Designing a nanobody against the toxin RelE1

A helical protein surface that mixes nonpolar side chains with acidic ones poses a chemical problem: a binder has to cover the greasy parts without stranding charges away from water. The site explored here, on the bacterial toxin RelE1, was such a surface, and the binder was a nanobody (VHH).

Target sequence: MRINWSPEARSDLREMVIYLSDKNPYAAEALYERIETAATELTDNPYIGRPGRVPGTRELVITNTSYILPYQISQDRIEILRIYHGARKWPEQFD

Starting nanobody: EVQLVESGGRLVRTGGSLRLSCAASGSTSGTSLLGWFRQAPGKEREVVALIILRLDIPWHADFVKGRFTISRDNAKNTVYLQMNSLKPEDTAVYYCAAIYVLEGYEYWGQGTQVTVSS

Modelled complex:
């Protein structure tokens, strides 16, 4: 199963890393690597995330963080849609 | 293994500018951070600037913001440190480092001396 990051998810990742690196570049890099590793896990276990708040999606909670990855499963592909911090308002659908 | 070779360190006057280069060779796969540290005599080594390699995001320590700029040339596998408005307290040996954050280890160059005179 393949993994793909939407353009929006790539932008979210960059913005998160920029924000965190200003305080601690080691911690920002460690979080980035944890997120990539967790997302890669979906290729072996697509349904480990919980059912998502947006219909047709699932959510992967990144352990010991407030970050959540909404994603979709289609054919032999995992699409990472966004990277959200905890309590952020969620859209009714992802574009 | 990665090999790091710094160059460009020299004597400059206060207020002057200098550009350091670090050429990386060997197996660089998996490197998390690449950048510059410095160590003045009798002081601990301190981080100056880093690049988060996979996202090409630069970071600068507060004491050099606005004066130093880290950059990278992917084609040449080289990282640079542009140093402007140099002060005597910038006098140190500058080291290039390749850091593997999750693996917990680092590779270091041999250093290049920067001396800032009044």
């Amino acid at each position: 199963m393949r993994i793909n990051w939407s353009p929006e998810a790539r932008s979210d990742l960059r913005e998160m890393v920029i924000y965190l690196s200003d305080k601690n570049p080691y911690a920002a890099e460690a979080l980035y690597e944890r997120i990539e590793t967790a997302a890669t896990e979906l290729t072996d276990n697509p349904y480990i995330g919980r059912p998502g708040r947006v219909p047709g999606t699932r959510e992967l909670v990144i352990t010991n963080t407030s970050y959540i990855l909404p994603y979709q499963i289609s054919q032999d592909r995992i699409e990472i849609l966004r990277i959200y911090h905890g309590a952020r308002k969620w859209p009714e659908q992802f574009d | 293994e990665v090999q790091l070779v710094e160059s460009g360190g020299r004597l400059v006057r206060t207020g002057g500018s200098l550009r350091l280069s670090c050429a990386a060779s060997g197996s660089t796969s998996g490197t998390s951070l690449l950048g510059w540290f410095r160590q003045a005599p009798g002081k601990e080594r301190e981080v100056v600037a880093l690049i988060i390699l996979r996202l090409d995001i630069p970071w600068h320590a507060d004491f050099v913001k606005g004066r130093f700029t880290i950059s990278r040339d992917n084609a040449k596998n080289t990282v640079y440190l542009q140093m402007n408005s140099l002060k005597p307290e910038d006098t140190a040996v500058y080291y290039c480092a390749a850091i593997y954050v999750l693996e917990g280890y680092e590779y270091w160059g041999q250093g290049t001396q920067v001396t800032v005179s009044s």

All structures and binding effects described here were computed rather than measured. Residues are numbered sequentially along each chain, not by an antibody scheme. Every edit was made in the nanobody, and each trial was built on and compared with the best design so far.

Trial 1. L34M/E106H changed a CDR1 residue and a CDR3 residue, neither in steady contact with the target. The pair was expected to enhance affinity and was carried forward. H106 hydrogen-bonded to and packed against target Y26, which binder L50 and V101 now also touched, while M34 made no steady contact. Better enclosure of that tyrosine probably helped, although the edits were not tested separately.

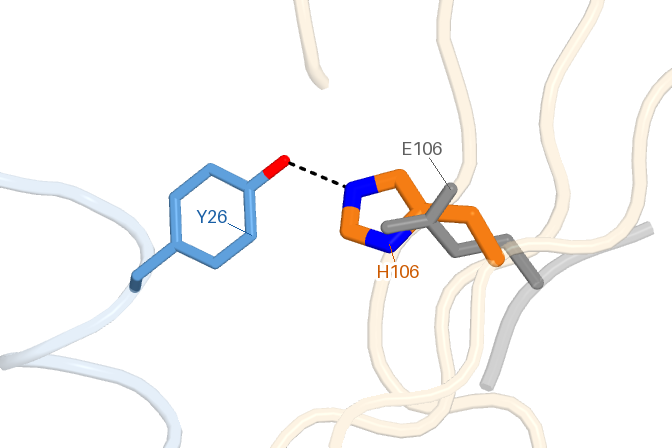
E106H beside target Y26, with the old side chain in gray, the new one in orange and the target in blue. Each close-up shows one of several predicted models, with close polar atoms joined by dashes; only those that persist from model to model count as bonds in the text.

Trial 2. I52R/L55G edited CDR2, where I52 grazed target V17, S21, P25, A28 and E29, and L55 lay against target V17 and Y32 with a backbone hydrogen bond to R14. A large reduction in affinity was expected. No reliable binding pose emerged. Arginine may have been too long for its space, and glycine would have removed a nonpolar side chain while loosening the loop.

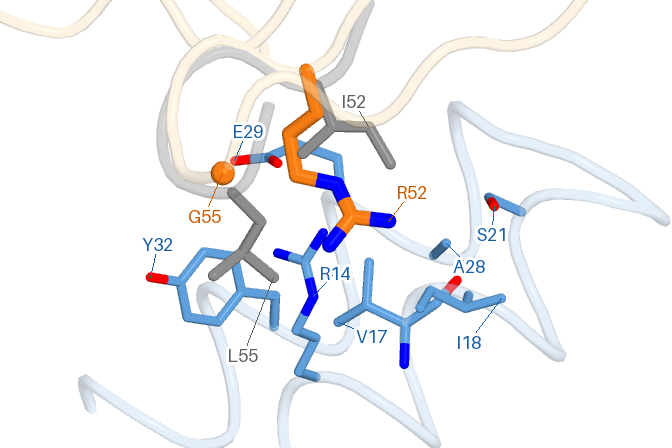
I52R/L55G overlaid on the earlier pose, with target R14, V17, S21, E29 and Y32.

Trial 3. L33F/V101Y put aromatic rings in place of L33, which touched target Y26 and E29, and V101, which touched those and A30. This was expected to reduce affinity. F33 added target P25, but Y101 lost E29, and the hydrogen bonds from binder S32 to target E33 and binder H106 to target Y26 disappeared. The rings may have displaced their neighbors.

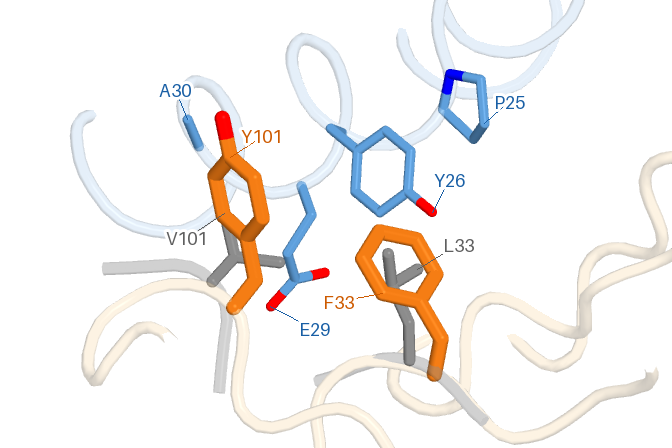
L33F/V101Y with target P25, Y26, E29 and A30.

Trial 4. L33V/H106Y altered residues flanking target Y26: L33 rested on it and on E29, and H106 hydrogen-bonded to it. Reduced affinity was expected. V33 reached only target E29, and Y106 scarcely met Y26, suggesting that uncovering the target tyrosine was costly.

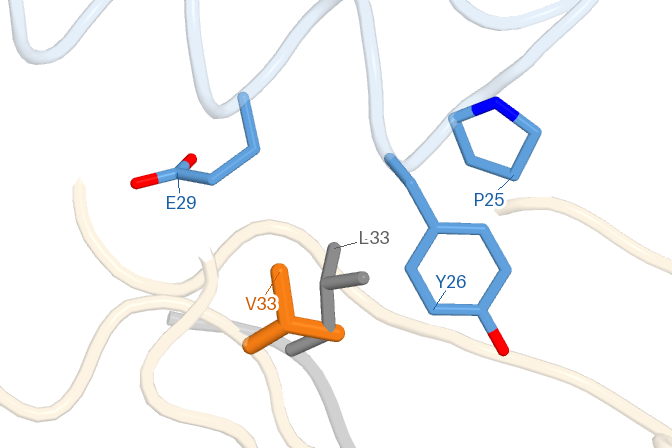
L33V with target P25, Y26 and E29.

Trial 5. L33Y/L50T/W59N replaced L33, against target Y26 and E29; L50, against target P25 and Y26; and W59, against target D22 and P25. The combination was expected to reduce affinity sharply, and the nanobody could not be placed with confidence. Smaller, polar residues at 50 and 59 plausibly stripped away the nonpolar cover around target P25.

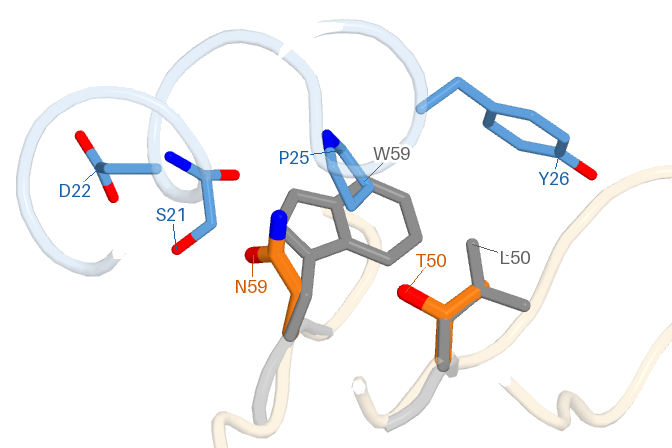
L50T/W59N overlaid on the earlier pose, with target S21, D22, P25 and Y26.

Trial 6. R54D/L55I changed R54, which formed salt bridges with target E29, E33 and E36 and leaned on Y32, and L55, which contacted target R14, V17 and Y32. The expected result was greatly reduced affinity. With no dependable pose, the cause could only be inferred: the target's glutamates might repel aspartate, and isoleucine's branch near the backbone might fit poorly.

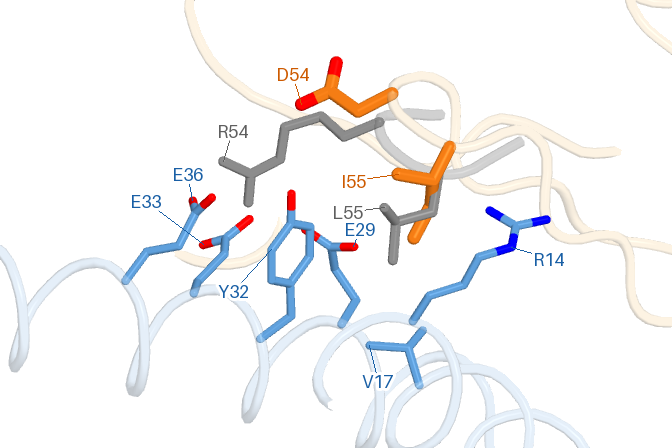
R54D/L55I overlaid on the earlier pose, with target R14, V17, E29, Y32, E33 and E36.

Trial 7. S32D/L50I edited S32, which touched target E29 and hydrogen-bonded to E33, and L50, which sat on target P25 and Y26. These edits were expected to reduce affinity severely. The resulting pose was uncertain. A negative charge beside the target's glutamates was a likely cause, though the reshaped side chain at 50 could have contributed.

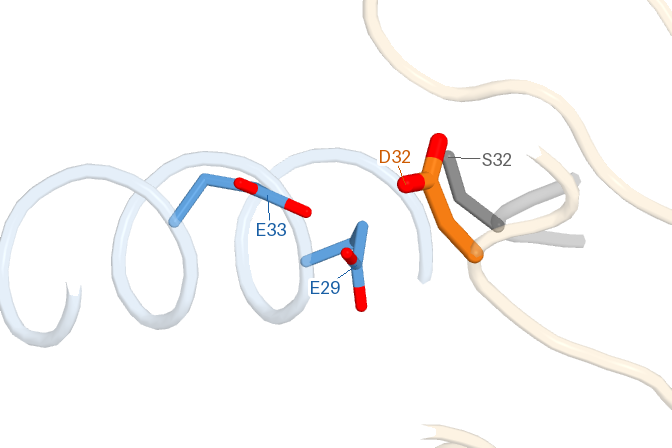
S32D with target E29 and E33.

Trial 8. L33M/L55F/I57L exchanged nonpolar residues for others. L33 had touched target Y26 and E29; L55, target R14, V17 and Y32; and I57, target R14, V17 and I18. Enhanced affinity was expected, and all three edits were kept. M33 extended to target P25, F55 packed against target R14, V17 and Y32 without the backbone hydrogen bond, and L57 retained target V17 and I18. Together they probably matched the surface more closely.

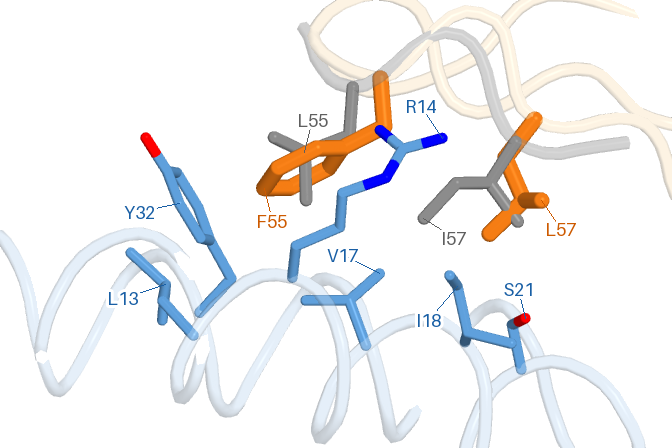
L55F/I57L with target L13, R14, V17, I18, S21 and Y32.

Trial 9. L50Y/F55L changed L50, on target P25 and Y26, and F55, on target R14, V17 and Y32. The pair was expected to reduce affinity greatly. The pose shifted: Y50 hydrogen-bonded to target S21, L55 lay against target R10, L13 and R14, and binder M33 left target P25 and Y26. The tyrosine may have been too bulky for the original arrangement.

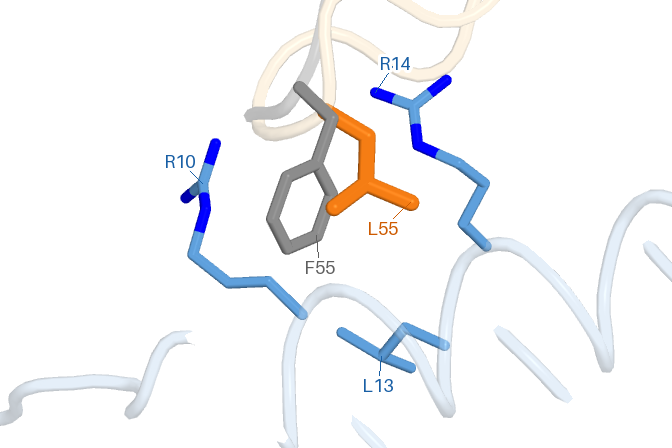
F55L with target R10, L13 and R14, the old binder overlaid on the new pose.

Trial 10. I52H/F55L replaced I52, then touching target E29, and F55, against target R14, V17 and Y32. Affinity was expected to stay about the same, and the edits were not kept. H52 packed against target V17, P25 and E29 and hydrogen-bonded to S21 and E29, while L55 regained the backbone bond to target R14. Gains at 52 may have offset the smaller side chain at 55.

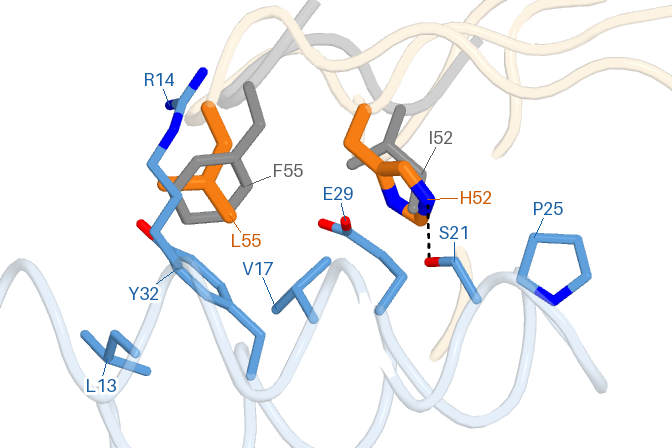
I52H/F55L with target R14, V17, S21, P25, E29 and Y32.

Trial 11. I99L/V101T edited CDR3, where I99 met target Y26 and V101 met target E29 and A30. A reduction in affinity was expected. Both new residues kept those partners, but binder H106 lost its hydrogen bond and packing with target Y26. The cost therefore seemed indirect, perhaps arising from a small rearrangement of the loop.

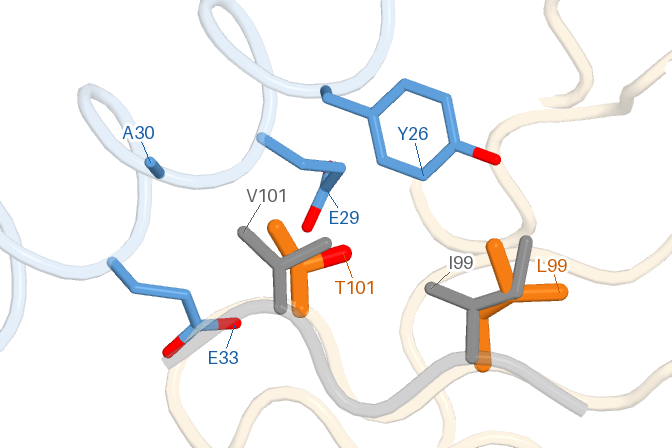
I99L/V101T with target Y26, E29, A30 and E33.

Trial 12. F55V/H106W changed F55, which covered target R14, V17 and Y32, and H106, the hydrogen-bond partner of target Y26. Together they were expected to reduce affinity steeply. V55 made only a backbone hydrogen bond to target R14, and W106 touched target Y26 without bonding to it. Valine was probably too short, so both ends of the interface gave something up.

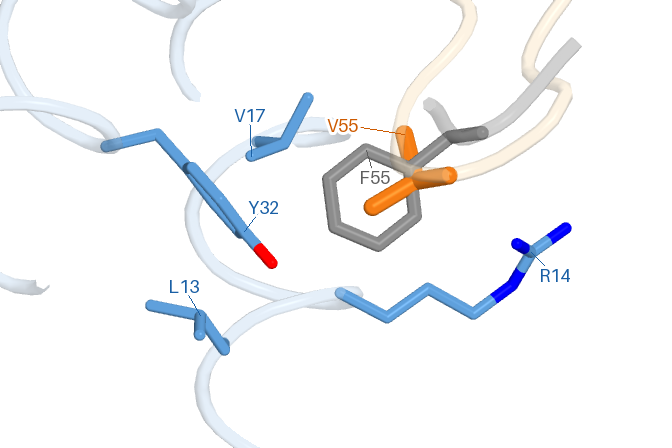
F55V with target L13, R14, V17 and Y32.

Trial 13. F55L/H106Y edited the same residues, F55 on target R14, V17 and Y32 and H106 on target Y26. This variant was expected to have reduced affinity. L55 held only target V17, and Y106 merely brushed target Y26. As in trial 4, tyrosine seemed unable to reproduce the histidine's hydrogen-bond geometry.

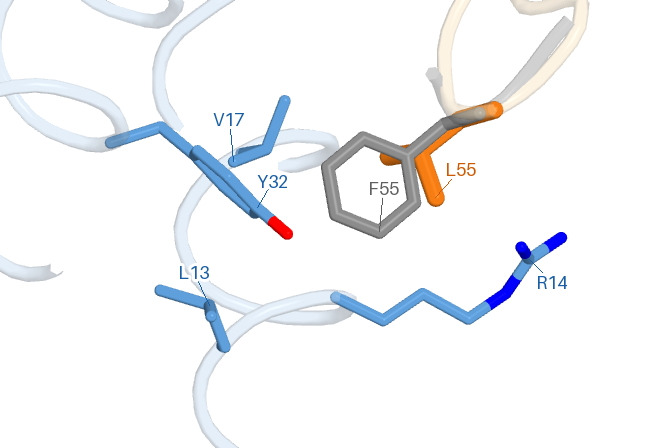
F55L with target L13, R14, V17 and Y32.

Trial 14. M33L/F55L restored the starting leucines in place of M33, on target P25, Y26 and E29, and F55, on target R14, V17 and Y32. The reversal was expected to reduce affinity. L33 lost target P25, and L55 lost target R14. Since binder L57 remained, the result suggested that M33, F55 or both had contributed to the gain in trial 8.

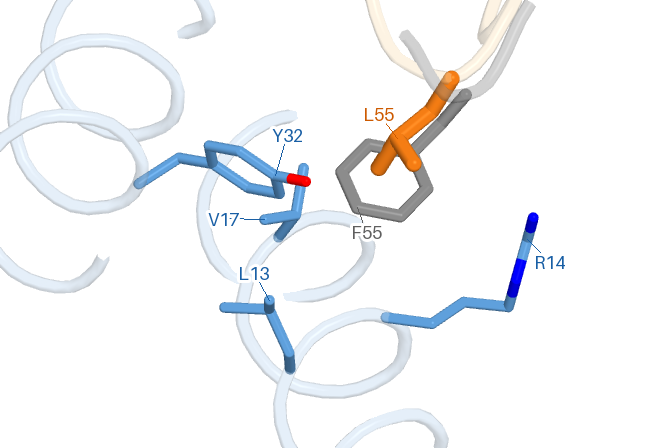
F55L beside target L13, R14, V17 and Y32.

Trial 15. S32N/M33Y enlarged neighboring CDR1 residues: S32, which touched target E29 and hydrogen-bonded to E33, and M33, which lay across target P25, Y26 and E29. Greatly reduced affinity was expected, and no trustworthy pose was found. This stretch of loop may have sat too close to the helix to accept the added bulk.

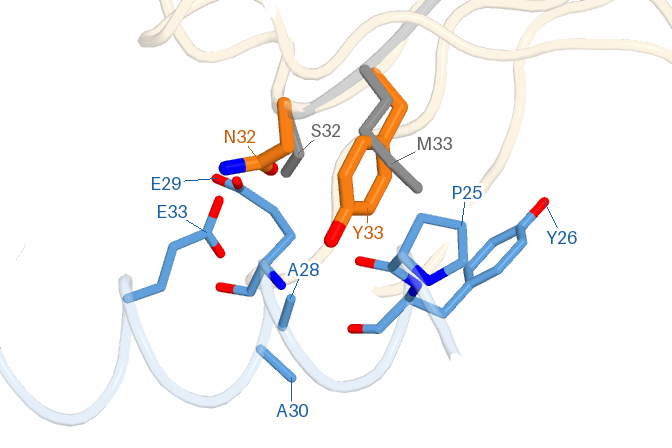
S32N/M33Y overlaid on the earlier pose, with target P25, Y26, E29 and E33.

Trial 16. S32R/M33Q/L57F changed that CDR1 pair, facing target P25, Y26, E29 and E33, along with L57, on target V17 and I18. The set was expected to reduce affinity by a wide margin. No convincing complex was available to show why. Arginine would complement the nearby acids in charge, but its size, the polarity of glutamine or the ring at 57 may have outweighed that.

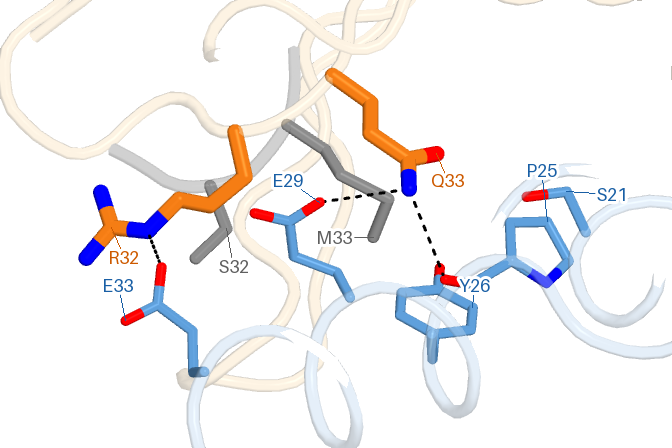
S32R/M33Q with target S21, P25, Y26, E29 and E33.

Trial 17. M33F/F55W replaced M33, against target P25, Y26 and E29, and F55, against target R14, V17 and Y32. The expected effect was to reduce affinity. Both new rings kept these partners, but binder L50 lost target Y26 and binder L57 lost target V17, even as binder V101 reached target Y26. The larger residues possibly held their neighbors off the surface.

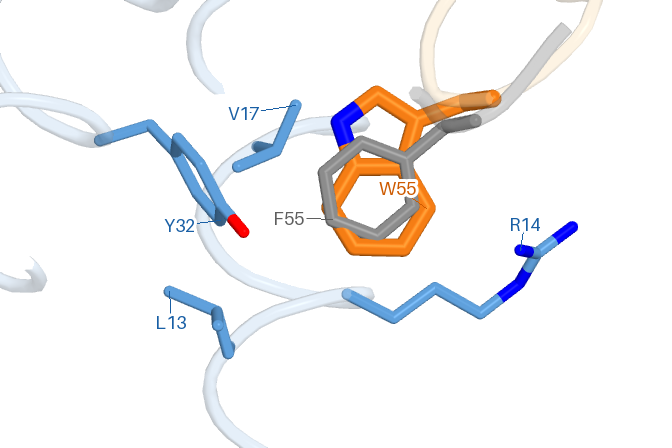
F55W with target L13, R14, V17 and Y32.

Trial 18. I52F/R54N edited I52, which touched target E29, and R54, which by then packed against and hydrogen-bonded to target Y32. The pair was expected to enhance affinity and was carried forward. F52 spanned target V17, S21, P25 and E29, and N54 stayed against target Y32. Binder F55 gained target L13 and a backbone hydrogen bond to R14, and binder W59 bonded to the backbone of target S21, though some packing elsewhere was lost. The ring plausibly filled underused space, but its effect was not separated from that of N54.

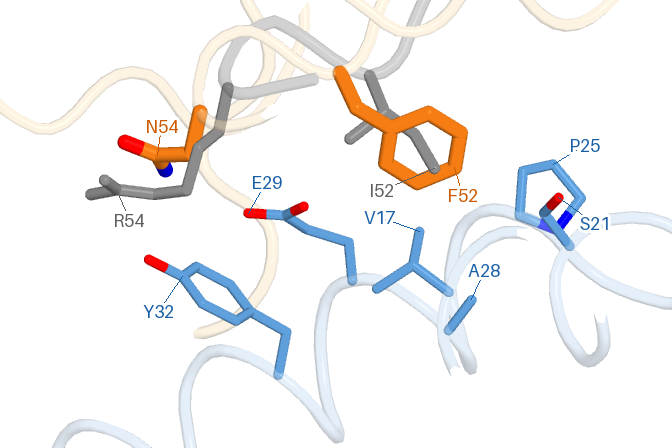
I52F/R54N with target V17, S21, P25, A28, E29 and Y32.

Trial 19. F55W/V101Y enlarged F55, on target L13, R14, V17 and Y32, and V101, on target E29 and A30. A large reduction in affinity was expected. W55 kept all its predecessor's contacts and Y101 added target E33, while binder L102 lost target A30. The contacts did not explain so large an effect, although each edit had appeared in an earlier unfavorable trial.

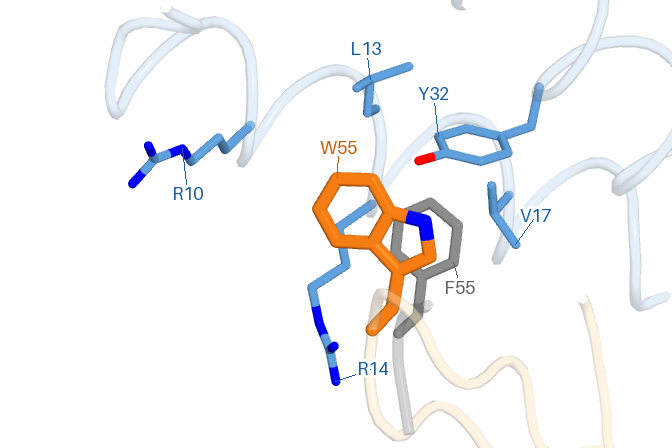
F55W with target R10, L13, R14, V17 and Y32.

The best design overall came from trial 18 and carried L33M/L34M/I52F/R54N/L55F/I57L/E106H. Its interface was predicted with confidence, and its edits were expected to enhance affinity greatly over the starting nanobody.

Final nanobody: EVQLVESGGRLVRTGGSLRLSCAASGSTSGTSMMGWFRQAPGKEREVVALIFLNFDLPWHADFVKGRFTISRDNAKNTVYLQMNSLKPEDTAVYYCAAIYVLEGYHYWGQGTQVTVSS

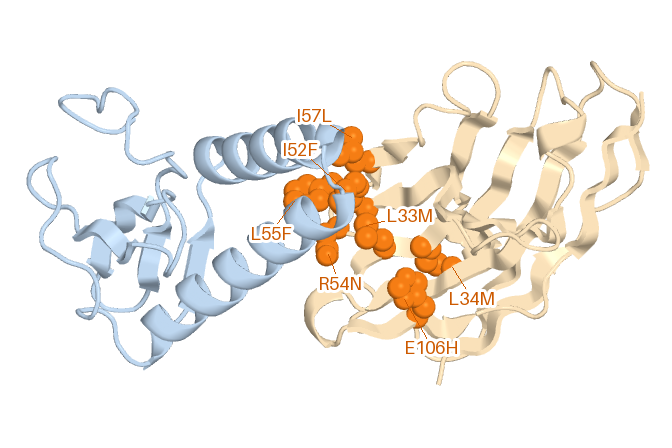
The whole final complex, with the target in pale blue, the binder in pale orange and side chains that differ from the start as orange spheres.

The predictions favored a binder that covered two patches of the target with closely fitted, mostly nonpolar side chains. CDR2 served the patch around target L13, R14, V17, I18 and Y32, with phenylalanine at 55 and leucine at 57. A ring at binder position 52, phenylalanine in the best design, bridged from target V17 to the second patch, around P25 and Y26. There the favored binder residues were a flexible M33, aliphatic L50, I99 and V101, aromatic W59, and H106 with its hydrogen bond to target Y26. Beside the target's acidic E29 and E33, the binder's small, neutral S32 supplied a hydrogen bond, and a positive charge at binder position 54 was dispensable, at least alongside F52.

The predictions disfavored binders with aspartate at 32 or 54, larger residues at 32, aromatic rings at 33, 50 or 101, small polar residues at 50 and 59, and tyrosine or tryptophan at 106. At 55, variants with glycine, valine, isoleucine or tryptophan all fared poorly. Because edits always came in groups, these preferences were inferences, but together they favored filling open space while leaving neighboring contacts, especially those around target Y26, in place.